Biochemist: This site mixes exposed hydrophobic side chains with charged helices and a long loop. How can a small binder cover the greasy parts while satisfying the polar groups? The target is methylated-DNA--[protein]-cysteine S-methyltransferase from a Candidatus Manganitrophaceae bacterium.

The target sequence is: MDNKKYVSELFYDCFDSPLGPLWLVAGKKGLSYLIRGKEEDVFLAEIKRRTGVFPQKKLNQMSRWRAALVRYFSGEAITFDGPFFFSEGTPFQQNVWQTLLKIPYGSVRGYQWVGDRLGLKRAGRAIGNACGKNPIPVIIPCHRVVRQNGTLGGYTGGIEIKKKLLALEGVTPKQDLLSSHFLGNGESNETT

The starting minibinder, 63 residues long, is: MARVWRGENVLWVEAKDLEELRRVAEREAREHFGPDAEYYLARASRFEGLDGPTYMAVLIRRR

Computed backbone of the complex, before any changes:
């Protein structure tokens, strides 16, 4: 009976994206989760496990983040705005996620850059673990963190998703760019 | 097998073969944007996937 406290007012929606379904979860304090690729019942069970409550489906409550995701997946260089509410994660992990939000669209940073902004030395493993536990991927841009040697490293949900997000943002090795001529119209954002 | 995502003024097309990517992208642009609509290629790339290369194109409709 008492699981309907004011903290239990969580809402969810699904955005059908090029990456598959993206399940968004928010409450009064802000956006808390983005879960990729699960069936609805699996997603709901996961949120119940993590938060103690089942969120209510509310399409209108998520319209601003849905609109921002539409623009993002259309190749527009946008900055996702909060508010964000981290219902999980240590204070350190939450500080990492806040720092990731400062990485601009179309840019990448190494783990050392994140550590420097947090005033930490040799924290790369801990920062990597925090990135892997990012509760709001895509929007909190953990895909923009790469290894110091420029290789992509890992990504929760698979390296292919990280590559797709970086390619959308124009971060693609020159040898992987396709010629504008493959469609025959002669126009593209491709650069030599 | 090609995958297509359709936004109001955007198409995201993925395929395992470059010729399939081209064919599906051109068909989808005609069907989704309209047969006379102008569009441009905003992104086009290949990348290594689980089962070999994947080719991706993002097309945006002009006004």
């Amino acid at each position: 009976m008492d699981n309907k406290k004011y903290v239990s007012e969580l809402f969810y929606d699904c955005f059908d994206s090029p990456l598959g379904p993206l399940w968004l979860v928010a409450g009064k304090k802000g956006l808390s989760y983005l879960i990729r690729g699960k069936e609805e019942d699996v997603f709901l069970a996961e949120i119940k496990r993590r938060t103690g409550v089942f969120p209510q489906k509310k399409l209108n409550q998520m319209s601003r983040w849905r609109a921002a995701l539409v623009r993002y997946f259309s190749g527009e260089a946008i900055t996702f705005d909060g508010p964000f509410f981290f219902s999980e994660g240590t204070p350190f992990q939450q500080n990492v996620w806040q720092t990731l939000l400062k990485i601009p669209y179309g840019s990448v940073r190494g783990y050392q850059w994140v550590g420097d902004r947090l005033g930490l030395k040799r924290a790369g493993r801990a920062i990597g673990n925090a990135c892997g536990k990012n509760p709001i991927p895509v929007i909190i841009p953990c895909h923009r963190v790469v290894r110091q040697n420029g290789t992509l490293g890992g990504y929760t949900g698979g390296i292919e998703i990280k590559k797709k997000l970086l390619a959308l943002e124009g971060v693609t090795p020159k040898q992987d760019l396709l010629s504008s001529h493959f469609l025959g119209n002669g126009e593209s954002n491709e650069t030599t | 097998m090609a995958r297509v995502w359709r936004g109001e003024n955007v198409l995201w097309v993925e395929a395992k073969d470059l010729e399939e990517l081209r064919r599906v992208a051109e068909r989808e642009a005609r069907e989704h944007f309209g047969p006379d609509a102008e569009y441009y290629l905003a992104r086009a790339s290949r990348f290594e996937g689980l089962d070999g290369p994947t080719y991706m194109a993002v097309l945006i409709r002009r006004r």

Structural biologist: Every structure and outcome here is computed, and none is measured. Each variant is made from the best design so far and compared with it.

Biochemist: First come Gly7→Lys in binder strand 1 and Ala57→Val in strand 4. Gly7 has no steady contact, and Ala57 grazes target Phe182. Is this variant predicted to bind more strongly?

Structural biologist: Yes, it appears to, and both mutations are kept. The pose shifts, with Lys7 against target Val70, despite the like charge of Arg66 nearby, and Val57 against Phe182. Added nonpolar contact may outweigh the backbone hydrogen bonds lost to target Asp176 and Leu178.

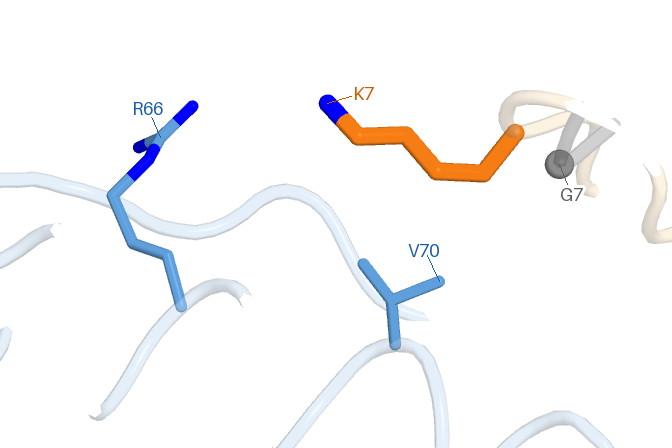
Gly7→Lys beside target Arg66 and Val70, with old side chains gray, new ones orange and target residues blue. Each close-up shows one of several predicted models, with close polar atoms joined by dashes; the discussion ignores those that don't recur across predictions.

Biochemist: Ser45, in strand 3, hydrogen-bonds to target Ala167's backbone, while Ile60, in strand 4, rests on target Ser74. Are Ser45→Ala and Ile60→Val tolerated?

Structural biologist: Yes, predicted affinity even improves, so both carry forward. Ala45 packs against Ala167, and Val60 only brushes Ser74. A methyl group may suit that spot better than a hydroxyl, though neither mutation is isolated.

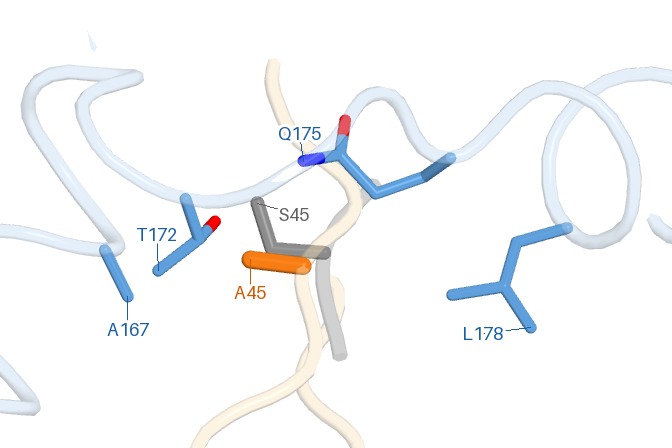
Ser45→Ala with target Ala167, Thr172, Gln175 and Leu178.

Biochemist: Would Glu14→Asp in strand 2, with the loop mutations Glu8→Thr, Leu50→Ser and Arg62→Thr, be preferred? Glu8 touches target Val70, Glu14 packs and pairs with target Lys164, Leu50 skims target Glu160, and Arg62 has no steady partner.

Structural biologist: No, the best design so far is predicted to bind far better. Asp14 keeps the salt bridge without the packing, and Thr8 leaves Val70. Shorter side chains may cover too little surface.

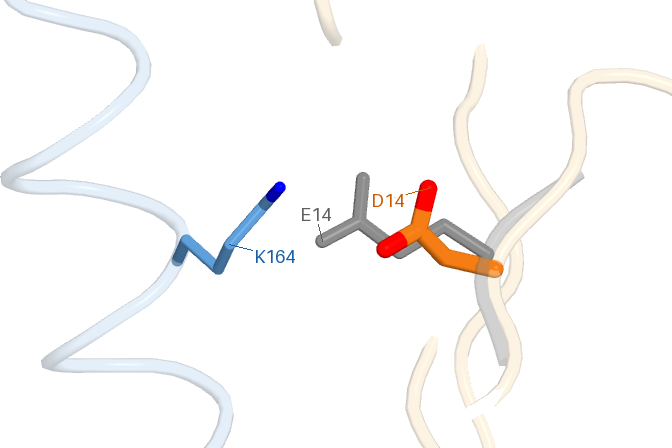
Glu14→Asp with target Lys164.

Biochemist: Next are Trp5→Tyr in strand 1, Leu18→Phe in helix 1, and Tyr39→Phe and Glu48→Asp in strand 3. Trp5 covers target Phe15 through Pro18 and Phe73. Leu18 touches target Leu177, Tyr39 nothing steadily, and Glu48's backbone bonds to target Lys163. Does binding improve or worsen?

Structural biologist: It worsens greatly in the prediction. Tyr5 retains tryptophan's hydrogen bond to target Asp16's backbone but loses both phenylalanines, and Phe18 meets target Leu178 and His181 in a shifted pose. The smaller ring at position 5 is one plausible cause.

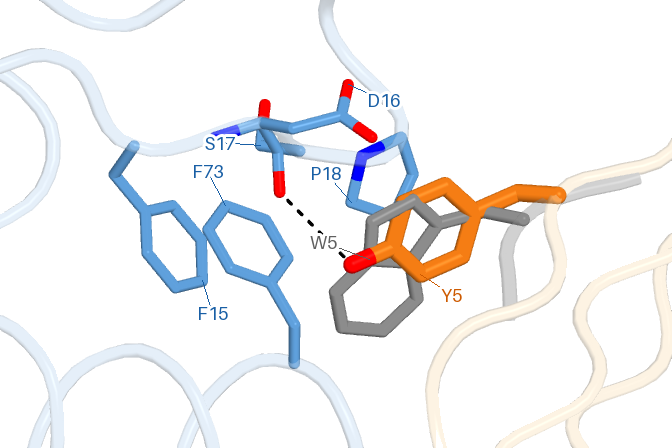
Trp5→Tyr with target Phe15, Asp16, Ser17, Pro18 and Phe73.

Biochemist: Lys7 lies on target Val70, and Met56, in strand 4, on target Ala167. Is a variant with Lys7→Thr and Met56→Val predicted to bind more strongly?

Structural biologist: No, it appears weaker. Thr7 still reaches Val70 and avoids repelling Arg66, but Val56 has no steady partner. The pose shifts and binder Glu8 and Glu14 lose packing, perhaps the real cost.

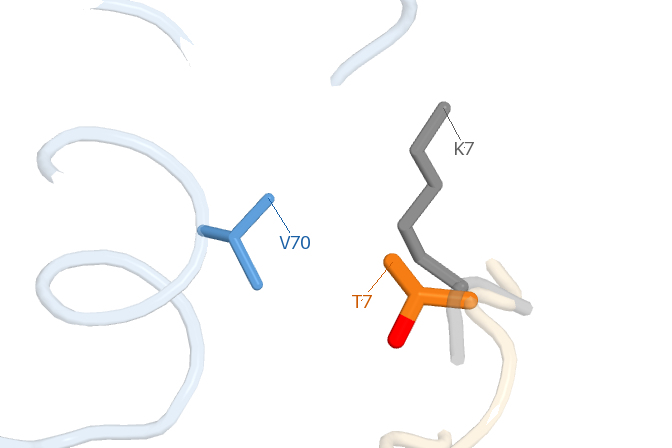
Lys7→Thr near target Val70, with the old binder laid onto the new pose.

Biochemist: Trp12, in strand 2, touches target Pro18, Phe73, Lys164 and Leu168. Is Trp12→Phe tolerated alongside Met56→Ile, at the Ala167 contact?

Structural biologist: Yes, with predicted affinity about unchanged, though neither is adopted. Phe12 retains Pro18 and Leu168, Ile56 meets Lys164, and binder Leu50 engages target Glu160 as the pose moves. These gains may offset the smaller ring.

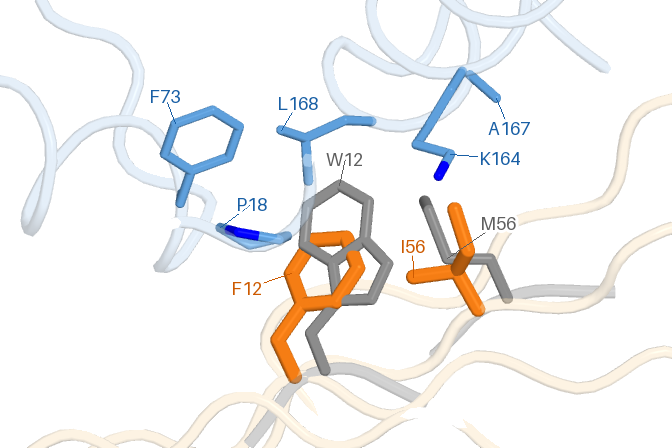
Trp12→Phe and Met56→Ile with target Pro18, Phe73, Lys164, Ala167 and Leu168.

Biochemist: In helix 1, Leu18 contacts target Leu177, and Leu21 target Phe182. Would Leu18→Asn with Leu21→Ile be preferred?

Structural biologist: No, neither design is predicted to bind better, so the leucines stay. Ile21 loses Phe182 while Asn18 picks it up, possibly an even trade.

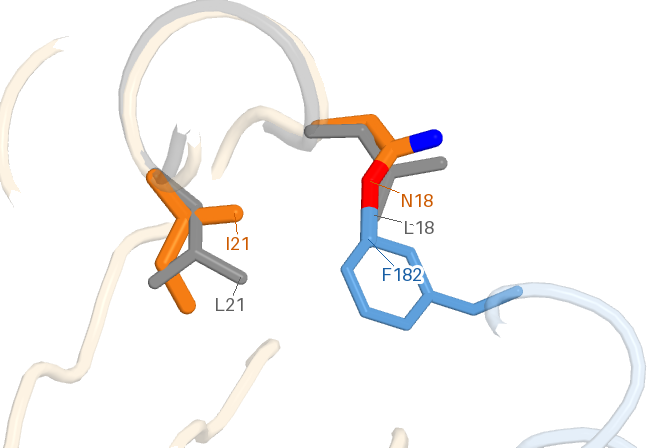
Leu18→Asn and Leu21→Ile near target Phe182, with the old binder laid onto the new pose.

Biochemist: Glu48's backbone holds target Lys163, and Met56 still touches target Ala167. Does Glu48→Asp with Met56→Leu improve or worsen binding?

Structural biologist: Neither; the prediction looks neutral, and they are left out. Asp48 keeps the bond, which needs no particular side chain, while Leu56 only grazes target Leu178. Methionine's contact with Ala167 seems dispensable.

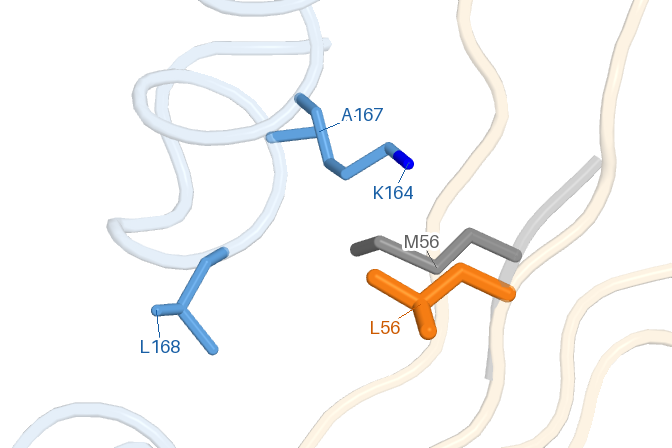
Met56→Leu with target Lys164, Ala167 and Leu168.

Biochemist: Trp5 spans the target's Phe15–Phe73 patch, and Ala45 sits against target Ala167. Are Trp5→Arg and Ala45→Leu predicted to strengthen binding?

Structural biologist: No, it appears far weaker, with no reliable pose to inspect. Arginine may suit the aromatic patch poorly, or leucine may crowd Ala167.

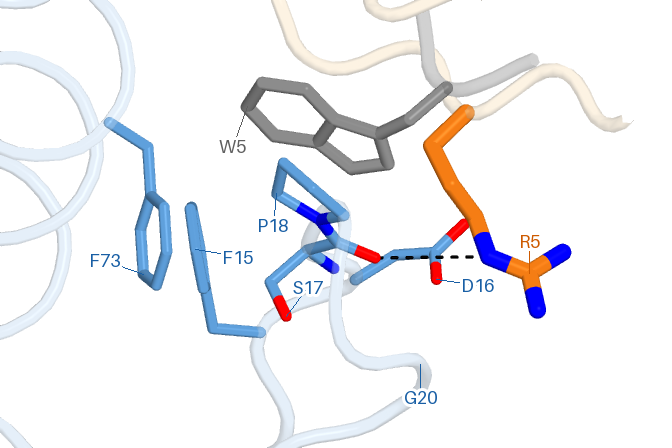
Trp5→Arg with target Phe15, Asp16, Ser17, Pro18, Gly20 and Phe73.

Biochemist: Are Glu8→Arg, Trp12→Leu, Tyr39→Gln and Arg43→Tyr tolerated together? Glu8 touches target Val70, Trp12 the patch around target Leu168, and Tyr39 nothing steadily. Arg43, in strand 3, hydrogen-bonds to target Tyr105 and the backbones of Gly75 and Leu168.

Structural biologist: No, much predicted affinity is lost, and the placement becomes uncertain. Tyrosine cannot reproduce arginine's spread of hydrogen-bond donors, but losing the aromatic ring at position 12 could also matter.

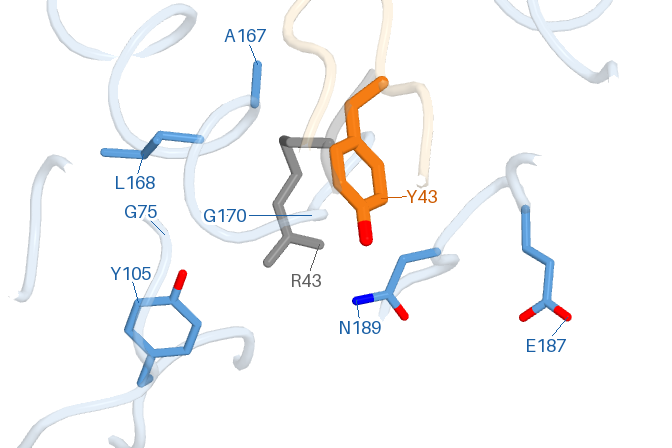
Arg43→Tyr with target Gly75, Tyr105, Ala167, Leu168, Gly170, Glu187 and Asn189.

Biochemist: Would Arg43→Tyr, at that same hydrogen-bonding position, be preferred with Ala45→Asp, facing target Ala167?

Structural biologist: No, the best design so far is far ahead in predicted binding, and the variant finds no convincing pose. Suspicion of Tyr43 grows, although burying a carboxylate against Ala167 could be costly too.

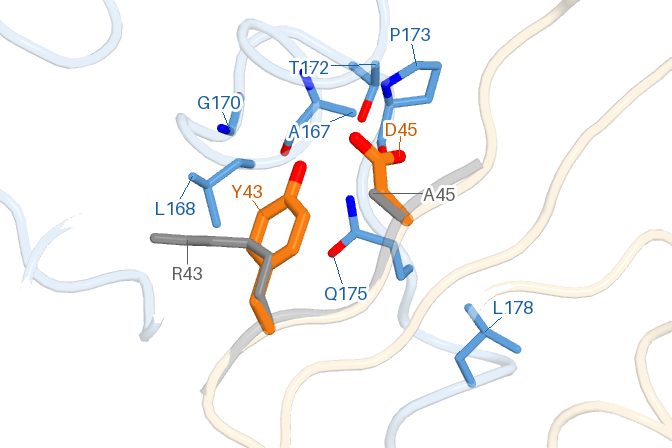
Arg43→Tyr and Ala45→Asp, laid onto the earlier design's pose, with target Ala167, Leu168, Gly170, Thr172, Pro173, Gln175 and Leu178.

Biochemist: Now take Arg3→Lys in strand 1, Leu41→Asn and Phe47→Tyr in strand 3, and Thr54→Val in strand 4. On the target, Arg3 sits near the like-charged Lys164, Leu41 brushes Leu178 and Leu183, Phe47 covers Glu160, Lys163, Lys164 and Ala167, and Thr54 skims Glu160. Better or worse?

Structural biologist: Predicted binding improves, and all four are kept. Asn41 hydrogen-bonds to the backbone of target Ser179 and Phe182, and binder Ala44 regains its backbone bond to Leu178 in a shifted pose. Lys3 stays clear of Lys164, Tyr47 keeps its contacts except Ala167, and Val54 changes little. Securing the loop and easing repulsion may both help.

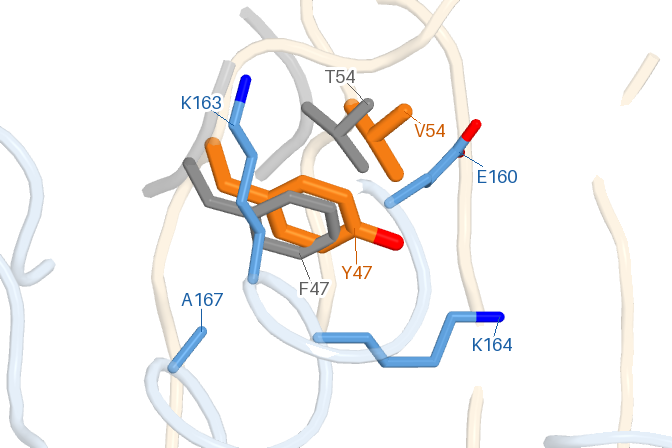
Phe47→Tyr and Thr54→Val with target Glu160, Lys163, Lys164 and Ala167.

Biochemist: In helix 1, Arg22 touches target Phe182, and both it and Glu26 touch Leu183. Tyr47 lies along the target's Lys163 helix, and Val60 on target Ser74. Are Arg22→Trp, Glu26→Val, Tyr47→Trp and Val60→Tyr predicted to strengthen binding?

Structural biologist: No, it appears far weaker, and no trustworthy pose emerges. The bulkier rings may not fit, but no contacts are available to confirm that.

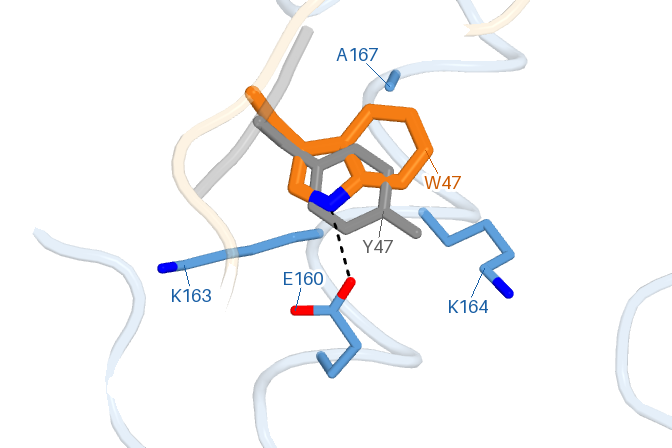
Tyr47→Trp with target Glu160, Lys163, Lys164 and Ala167.

Biochemist: In strand 4, Val54 and Leu59 just graze target Glu160 and Leu183, respectively. Are Val54→Leu and Leu59→Ile tolerated?

Structural biologist: No, predicted affinity drops, even though Ile59 packs against Leu183. Binder Asn41 loses its bond to target Phe182, and binder Glu14 nears the like-charged Glu160, so indirect effects may be responsible.

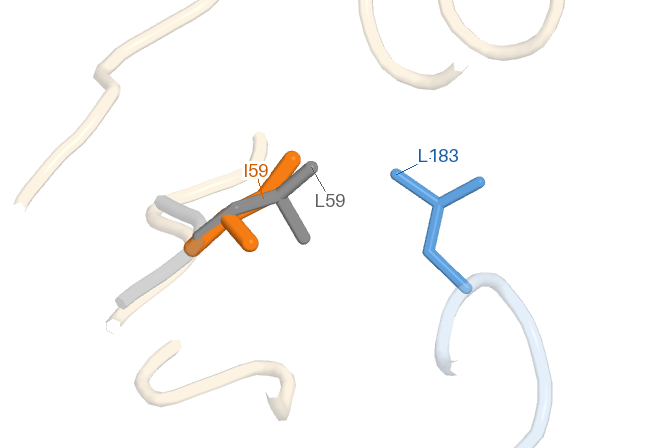
Leu59→Ile with target Leu183.

Biochemist: In strand 3, Tyr39 now packs on target Gly184 and Asn185, with backbone bonds to the latter, while Ala44 packs and pairs with target Leu178. Would Tyr39→Arg with Ala44→Glu be preferred?

Structural biologist: No, the best design so far is predicted to bind better. Both positions lose steady contact, the pose shifts, and binder helix 1 releases target Phe182. Long charged side chains probably disturb the loop's fit along this strand.

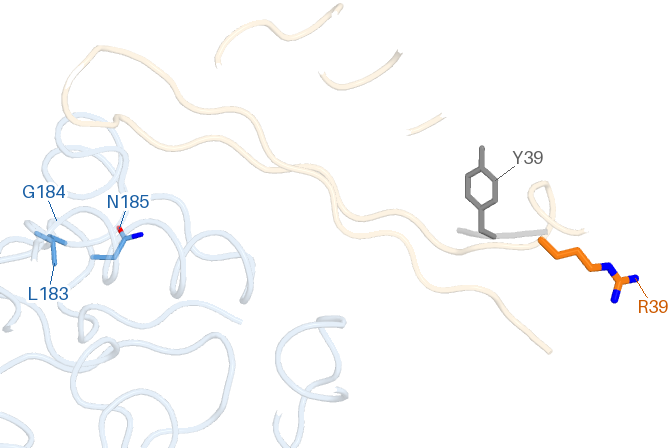
Tyr39→Arg with target Leu183, Gly184 and Asn185.

Biochemist: Which design is best overall?

Structural biologist: The one combining Arg3→Lys, Gly7→Lys, Leu41→Asn, Ser45→Ala, Phe47→Tyr, Thr54→Val, Ala57→Val and Ile60→Val. It is predicted to bind far better than the start, with a confidently modelled interface.

Its sequence is: MAKVWRKENVLWVEAKDLEELRRVAEREAREHFGPDAEYYNARAARYEGLDGPVYMVVLVRRR

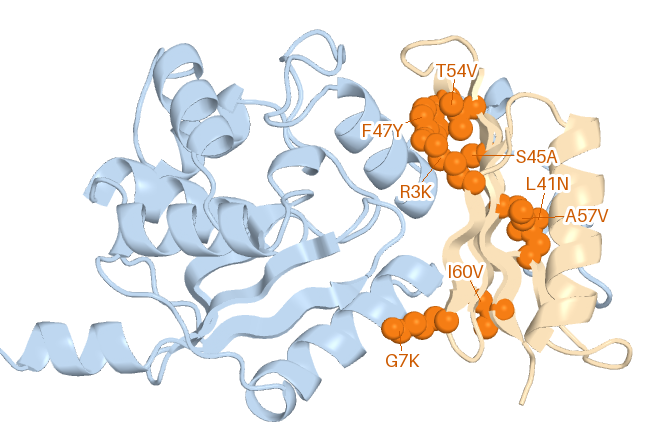
The final complex, with the target pale blue, the binder pale orange and side chains that differ from the start as orange spheres.

Biochemist: So what does this target want from a binder?

Structural biologist: Mutations always come in groups, so individual preferences are inferences. The predictions favor tryptophan at binder position 5 over target Phe15, Pro18 and Phe73, and an aromatic ring at 12 against Leu168. They favor Lys7 on target Val70, Glu14 paired with Lys164, Tyr47 along that helix, and Arg43 donating a hydrogen bond to Leu168's backbone.

For the target's long loop, they favor backbone pairing through binder Tyr39, Ala44 and Arg46, hydrogen bonds from Asn41, and nonpolar cover for Phe182 and Leu183 from Val57 and helix 1. They argue against replacing Trp5 or Arg43, putting charge at 44, bulk or charge at 45, or adding several large rings at once.